Our target was an iron-sulfur cluster protein from Candidatus Magasanikbacteria, or possibly one domain of it. The site was a largely helical surface, with a hydrophobic patch bordered by charged side chains. Every structure and binding effect here was inferred by computation, not observed.

The target sequence: MYKNMQDVDIEQMYKEAILELNRNPLNKKVLPYFSFELFSSNPSCGDECTIQVQLDRDGNIGDIGHQSKGCAISQAAISLITEEVKNQNIQDVKKITKEKMLELLGIPITHTRLKCALLGWSILQKFPE

The 63-residue minibinder we started from: RELFEIVLNIKWTEKNAPLVIAIVYALIKSGEKEEARELLEKMKKGGRRFRIYYRIFARMAER

Folding the sequences together gives this model.
């Protein structure tokens, strides 16, 4: 059983991971071939994201790429959610909840930052099928 | 208190992942190279959340 009483700063670890994902994102690339591409934006903070998905014959996400701009939270969240869904079946990605997306970030997200945290997740909800 | 041994000997689940990942991070930062390598290998072979954080921790180690 592990607890914070041992000087482990869980929130600090997740903040450092967010900073690392901004410096070195996951899946931030242009796919040369893809099955579909979707775009969304958050006009209130200027975040933008395009997600490209390559499906295999079984409907599994074989590769995924994004081209995104925005705040540190949105950039980290997009990296996390695209890696989360890689190799999952496209029919299962809409089952990922808002709570799961926030759990991946690992830090408290204020309601003013919720749109940043959920931009990439919201694109998944638009996936075909 | 041997956090390394405790973390190695518990089952890593989705419920305890945030805590386990943070403890692994703390142990890696404490400078225990061989223990860090062993934990990273377990993360690499674990569930999806653990594999994601393996990729993040490996990038941090390159600096």
């Amino acid at each position: 059983m592990y607890k914070n009483m041992q000087d482990v700063d869980i929130e600090q670890m997740y903040k450092e991971a967010i900073l690392e994902l901004n410096r070195n994102p996951l899946n931030k690339k242009v796919l040369p071939y893809f099955s579909f591409e979707l775009f969304s934006s958050n006009p209130s903070c200027g975040d933008e994201c395009t997600i490209q998905v390559q499906l295999d014959r079984d409907g599994n996400i074989g590769d995924i790429g994004h081209q995104s701009k925005g705040c540190a939270i949105s950039q980290a969240a997009i990296s996390l959610i695209t890696e989360e869904v890689k190799n999952q079946n496209i029919q299962d990605v809409k089952k990922i909840t808002k709570e799961k997306m926030l759990e991946l970030l690992g830090i408290p997200i204020t309601h003013t930052r919720l749109k940043c945290a959920l931009l990439g997740w919201s694109i998944l909800q638009k996936f075909p099928e | 208190r041997e956090l390394f041994e405790i973390v190695l000997n518990i089952k890593w689940t989705e419920k305890n992942a945030p805590l386990v990942i943070a403890i692994v991070y703390a142990l890696i930062k404490s400078g225990e190279k061989e223990e860090a390598r062993e934990l990273l290998e377990k993360m690499k072979k674990g569930g999806r959340r653990f594999r994601i954080y393996y990729r993040i921790f490996a990038r941090m180690a390159e600096r």

The binder met this site mainly through its second and fourth helices. Each mutant carried swaps in the binder and was compared with the template, meaning the best design up to that point.

## Mutant 1

Predicted binding after p.Arg1Pro + p.Pro18Met improved greatly, and this became the template. Position 1 had no steady target contact before or after, while Met18, in helix 2, lay against the target's Tyr14 as proline had. These contacts did not explain the gain.

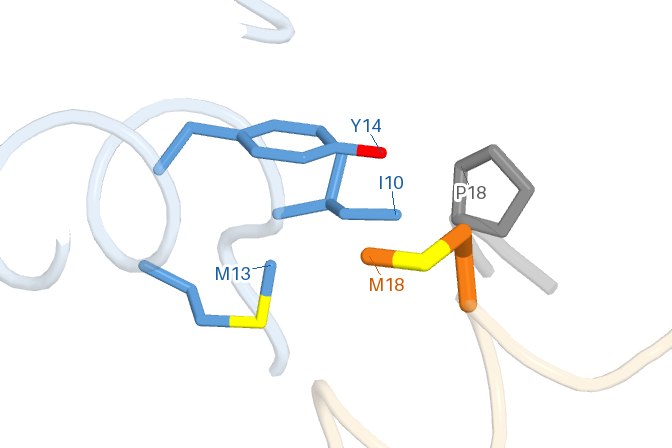
p.Pro18Met near target Ile10, Met13 and Tyr14, with the old side chain gray, the new one orange and target residues blue. Dashes in these pictures mark polar contacts in a single prediction; the text counts only contacts that most of the models share.

## Mutant 2

Due to p.Ile6Val + p.Met60Tyr, the modelled interaction was undermined. Position 6 hardly reached the target. In helix 4, Met60 had rested against the target's Glu16 and Glu20; tyrosine hydrogen-bonded to Glu16 instead. The binder shifted and its Arg55 lost a salt bridge to target Glu83, so the rigid ring may have fitted poorly.

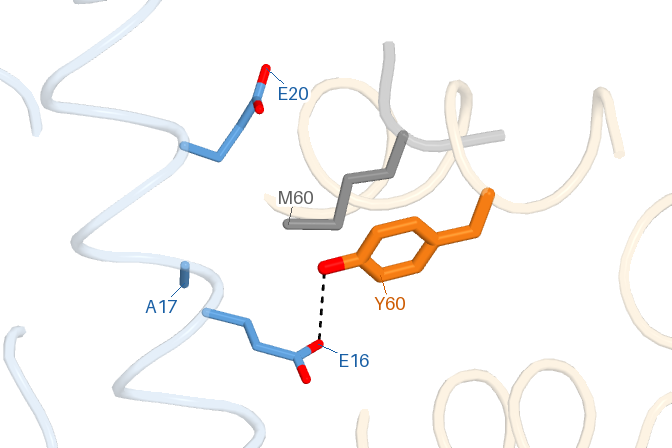
p.Met60Tyr beside target Glu16, Ala17 and Glu20.

## Mutant 3

For p.Glu2Asp + p.Phe57Leu, the computation gave tighter binding, and both swaps entered the template. Glu2 had touched the target's Met1, and Phe57 its Met13. Neither smaller replacement held a steady contact, so the benefit may have been indirect.

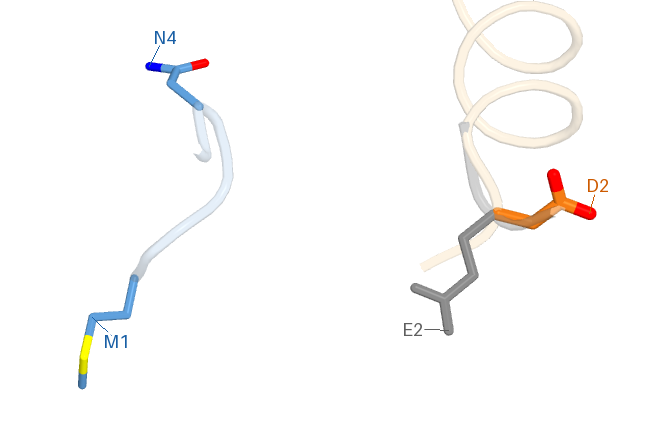
p.Glu2Asp near target Met1 and Asn4.

## Mutant 4

With p.Met18Pro in place, the binder was expected to bind better, and we had a new template. The restored proline still met the target's Tyr14, while binder Leu19 and Ala22 gained contacts with target Ile10 and Met13, respectively. That suggested the first mutant had owed its gain to Pro1.

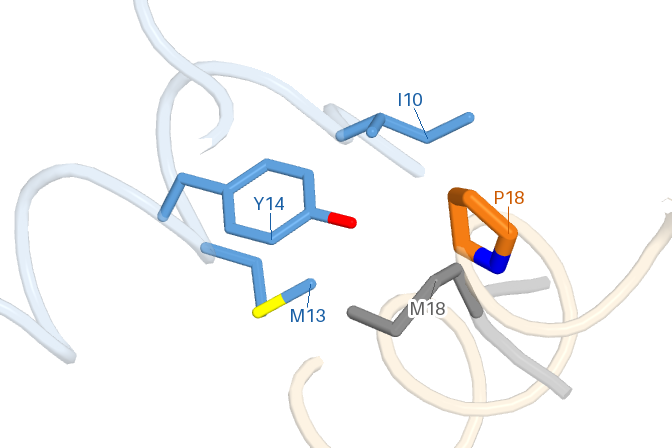
p.Met18Pro beside target Ile10, Met13 and Tyr14.

## Mutant 5

Against the template, p.Pro18Trp + p.Tyr25Lys ranked far lower for predicted binding. Pro18 had covered the target's Tyr14, and Tyr25 its Met13 and Glu16. The mutant could not be placed reliably, so crowding by tryptophan and loss of the tyrosine ring remained only candidate explanations.

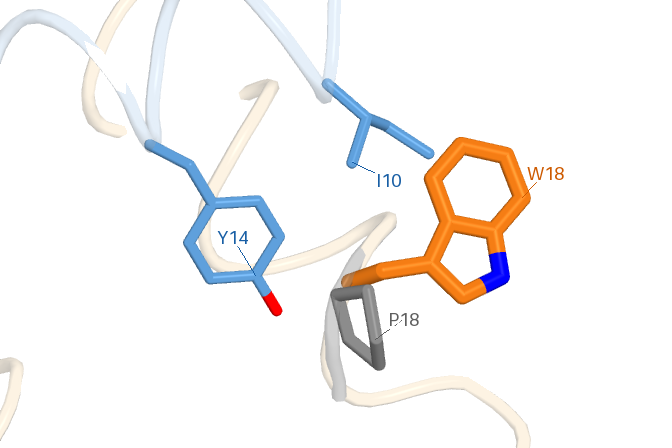
p.Pro18Trp near target Ile10 and Tyr14, with the mutant laid onto the earlier design's pose.

## Mutant 6

The predicted effect of p.Ile56Leu was a large reduction in binding. Leucine touched the same target residues, Ala17, Glu20 and Leu21, but binder Tyr53 lost target Met13, and binder Met60 lost Ala17. Both isomers are hydrophobic, so isoleucine's branching close to the backbone probably mattered for the fit.

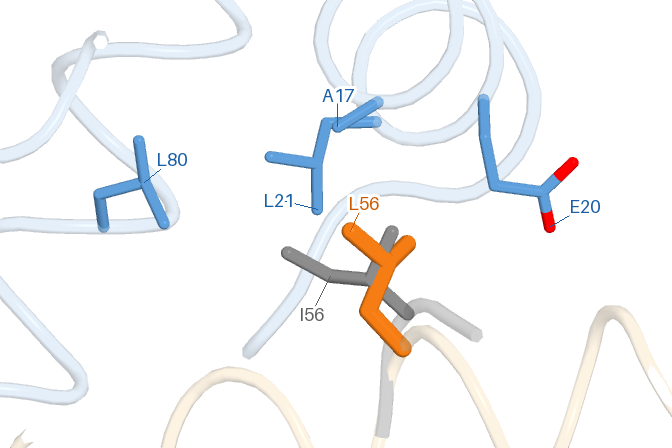
p.Ile56Leu among target Ala17, Glu20, Leu21 and Leu80.

## Mutant 7

Predicted binding after p.Ile23Tyr + p.Ile56Ser fell sharply, and no dependable arrangement emerged. Ile23 had leaned on the target's Val8. A small, polar serine would presumably leave the target's Ala17 and Leu21 poorly covered, although the bulky tyrosine could have shared the blame.

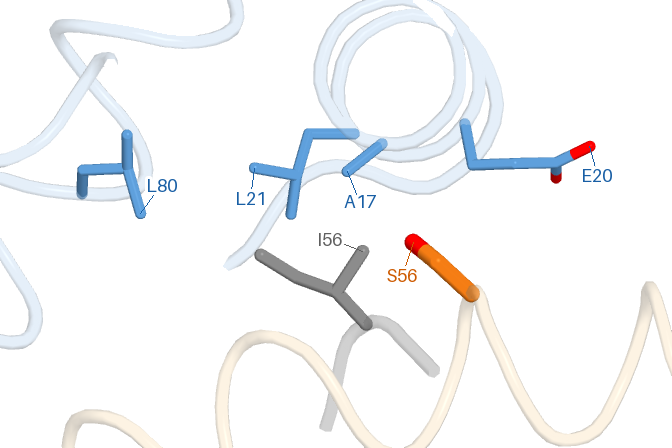
p.Ile56Ser with target Ala17, Glu20, Leu21 and Leu80.

## Mutant 8

With p.Pro18Glu, the modelled interaction stayed about as strong. Glutamate kept the contact with the target's Tyr14, added a hydrogen bond to it and reached Ile10. Binder Leu19 and Ala22 lost hydrophobic contacts, perhaps cancelling the gain, and the template kept proline.

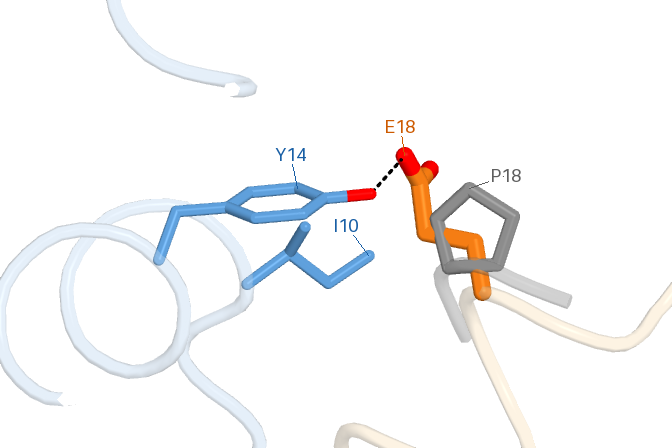
p.Pro18Glu beside target Ile10 and Tyr14.

## Mutant 9

For p.Tyr53Val + p.Ile56Met, the computation gave much weaker binding and no trustworthy placement. Tyr53 had spanned the target's Met13, Tyr14, Ala17 and Leu80 and hydrogen-bonded to its Leu104 backbone. Valine lacks both the reach and the hydroxyl, while methionine changed the shape at an already sensitive position.

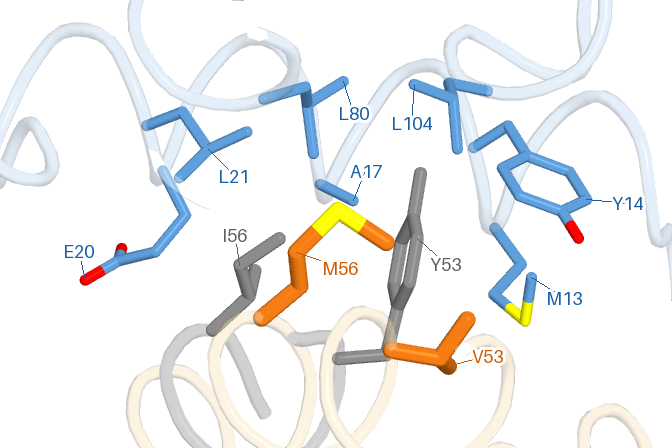
p.Tyr53Val + p.Ile56Met with target Met13, Tyr14, Ala17, Glu20, Leu21, Leu80 and Leu104.

## Mutant 10

With p.Leu57Phe in place, the binder was expected to bind far worse. The returning ring touched the target's Met13, but binder Tyr53 lost that same residue, and binder Met60 lost target Ala17. Phenylalanine seemed to obstruct its neighbours, which pointed to Leu57 as the helpful swap in mutant 3.

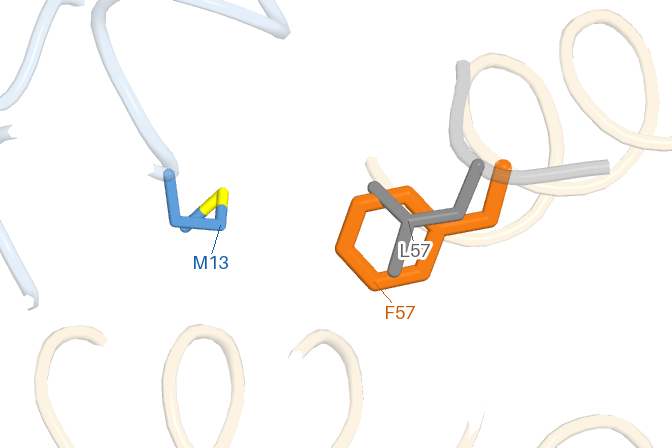
p.Leu57Phe beside target Met13.

## Mutant 11

Against the template, p.Arg49Asp + p.Tyr53Leu ranked far lower for predicted binding. Arg49 had formed a salt bridge with the target's Glu103; aspartate, short and negative, found no steady partner. Leu53 retained target Met13 and Tyr14 but lost Ala17, Leu80 and the backbone hydrogen bond. The binder shifted, and either swap could have been responsible.

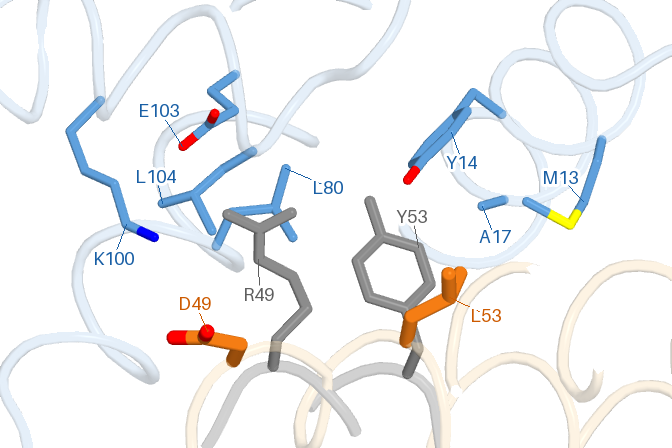
p.Arg49Asp + p.Tyr53Leu with target Met13, Tyr14, Ala17, Leu80, Lys100, Glu103 and Leu104.

## Mutant 12

The predicted effect of p.Ala22Glu + p.Tyr53Trp was a reduction in binding. Glu22 kept alanine's contacts but brought a charge against the target's hydrophobic Ile10 and Met13. Trp53 preserved much of tyrosine's packing, yet missed target Leu80 and the hydrogen bond to Leu104. An aromatic ring alone may not have been enough.

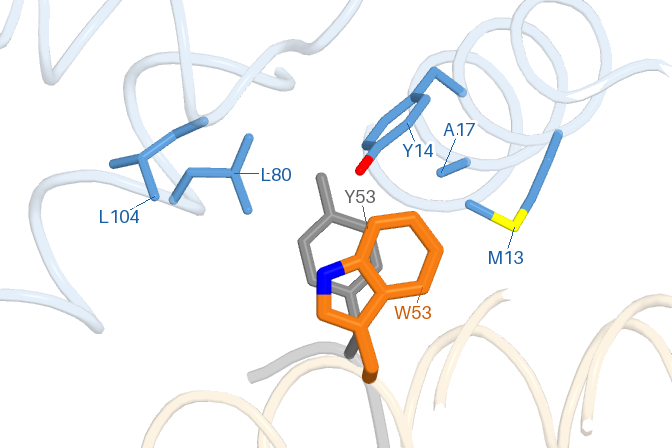
p.Tyr53Trp among target Met13, Tyr14, Ala17, Leu80 and Leu104.

## Mutant 13

Predicted binding after p.Leu3Glu + p.Tyr25Leu dropped steeply. Leu3, in helix 1, had nestled against the target's Asn4, Met5 and Val8, whereas glutamate only grazed that stretch. Leu25 kept tyrosine's target partners, Met13 and Glu16, so the lost hydrophobic cover at position 3 was the more visible suspect.

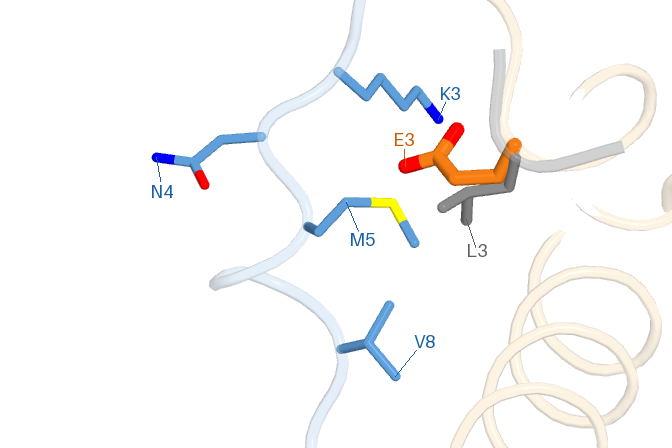
p.Leu3Glu near target Lys3, Asn4, Met5 and Val8.

## Mutant 14

Due to p.Leu19Asn + p.Arg48Ser, the modelled interaction was badly undermined. Polar Asn19 merely brushed the target's Met5 and Ile10, where leucine had packed. Arg48 had hydrogen-bonded to the backbone of target Glu84 and Lys86 and touched Gln88; the shorter serine managed only a hydrogen bond to Glu84. Both losses plausibly contributed.

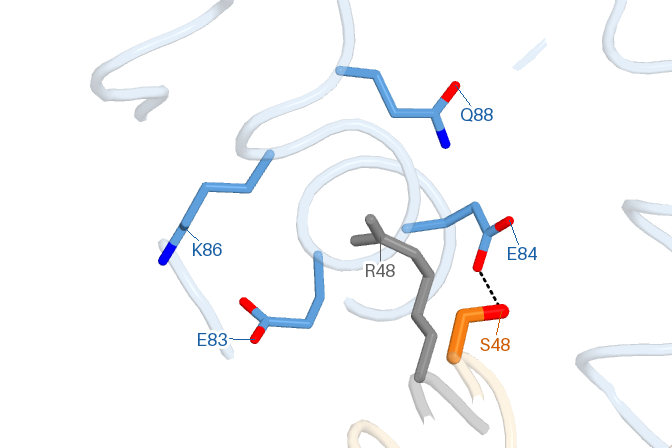
p.Arg48Ser near target Glu83, Glu84, Lys86 and Gln88.

## Mutant 15

For p.Asp2Leu + p.Ala22Gln, the computation gave much weaker binding. Position 2 remained without a steady partner. Gln22 held the target's Ile10 but lost Met13, and binder Pro18 and Leu19 lost their packing, as they had with Glu22. A longer side chain here may have wedged helix 2 away.

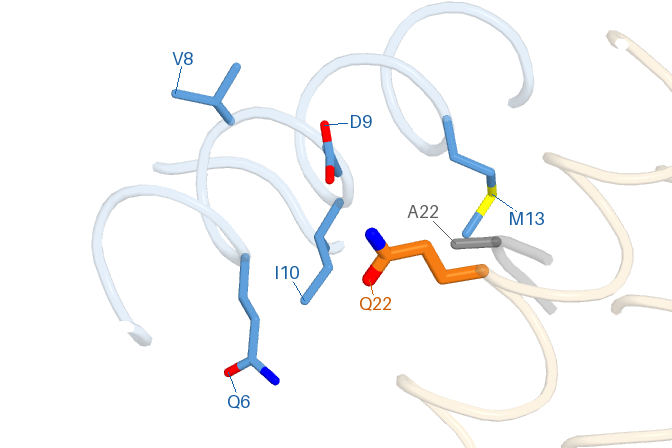
p.Ala22Gln near target Gln6, Val8, Asp9, Ile10 and Met13.

## Mutant 16

With p.Glu14Phe + p.Arg59Lys in place, the binder was expected to bind about the same, and neither swap was kept. Position 14 only skimmed the target near Lys100 in either form. Lys59 lay against target Glu20 and Asn24 without arginine's hydrogen bond to the latter, suggesting that bond was dispensable.

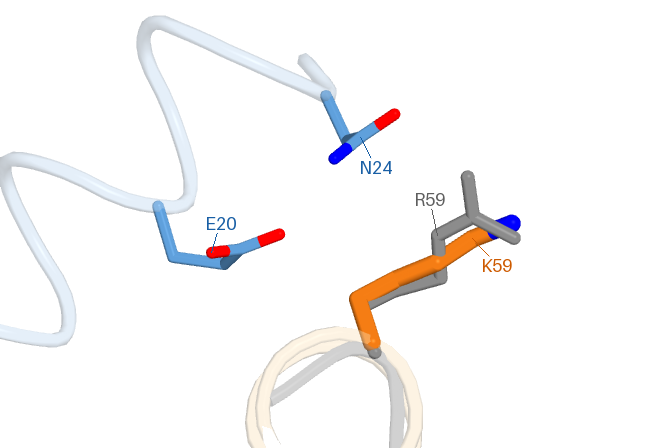
p.Arg59Lys beside target Glu20 and Asn24.

## Mutant 17

Against the template, p.Leu19Met ranked about equally for predicted binding and was not adopted. Leucine's packing on the target's Met5 and Ile10 gave way to light contact with Val8 and Ile10. Apparently another hydrophobic side chain could serve here, even with a looser fit.

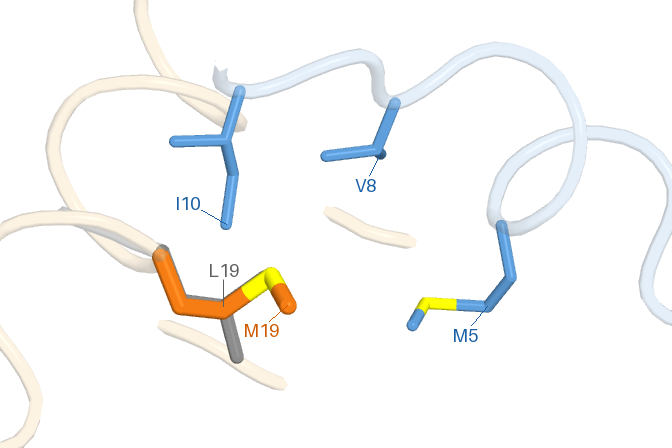
p.Leu19Met near target Met5, Val8 and Ile10.

## Mutant 18

The predicted effect of p.Pro18Leu + p.Tyr25Phe was a reduction in binding. Leu18 still met the target's Tyr14 and added a hydrogen bond through its own backbone. Phe25 kept target Met13 and Glu16 and reached Ala17. However, binder Ile23 lost target Val8 and binder Met60 lost Ala17, hinting at a slightly poorer overall fit.

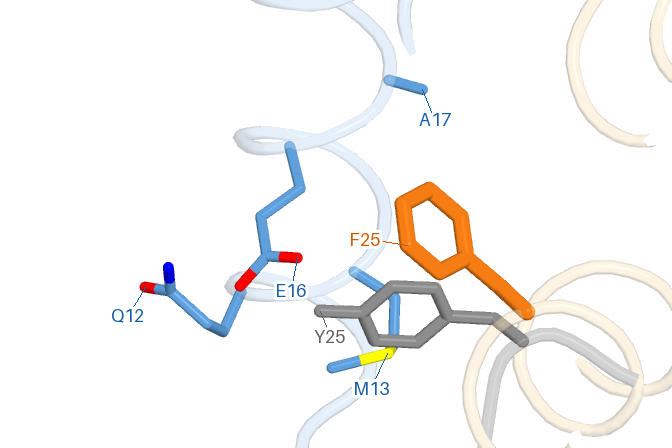
p.Tyr25Phe beside target Gln12, Met13, Glu16 and Ala17.

## Mutant 19

Predicted binding after p.Ile6Val + p.Ala22Gly was essentially unchanged, so the template stood. Val6 just reached the target's Met5, while Gly22 traded alanine's packing for faint contact with target Val8, Ile10 and Met13. Shrinking position 22 thus seemed easier to accommodate than enlarging it.

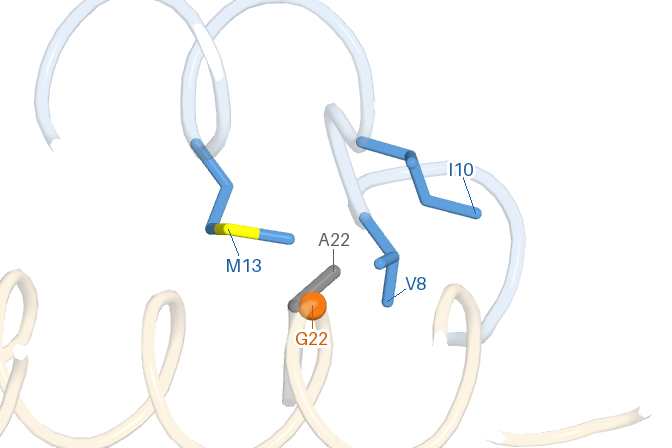
p.Ala22Gly near target Val8, Ile10 and Met13.

## What the predictions favored

The best design was mutant 4, which differed from the start by p.Arg1Pro + p.Glu2Asp + p.Phe57Leu. It was predicted to bind far better, with a confidently modelled interface, although none of those three residues steadily touched the target.

Its sequence: PDLFEIVLNIKWTEKNAPLVIAIVYALIKSGEKEEARELLEKMKKGGRRFRIYYRILARMAER

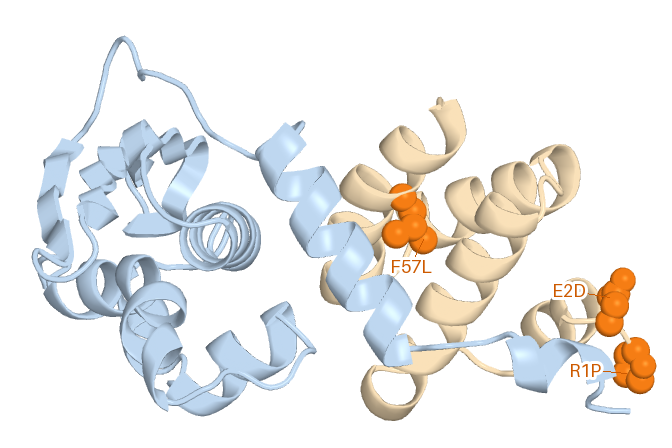
The whole final complex, with the target pale blue, the binder pale orange and side chains that differ from the start as orange spheres.

So what did this target want? The clearest predictions, from single swaps, favored isoleucine over leucine at binder position 56, against target Ala17 and Leu21, and leucine over phenylalanine at 57. Paired swaps, which were less decisive, favored Tyr53 for its broad packing and its hydrogen bond to the target's backbone, with Met60 further along the helix.

Around the target's Met5, Val8, Ile10 and Met13, the predictions favored hydrophobic binder residues at 3, 19 and 23, a small one at 22 and tyrosine at 25. Facing the target's Tyr14, proline or glutamate served at 18. At the acidic rim, the best design kept long, positive side chains: Arg48 reached the backbone of target Glu84 and Lys86, while Arg49, Arg55 and Arg63 paired with target Glu103, Glu83 and Glu20, respectively.

The things to avoid, by these predictions, were bulk at 22 or 57, polar replacements on the hydrophobic patch, short substitutes for Arg48 and Arg49, and any new contact gained at the expense of the packing around Tyr53 and Ile56.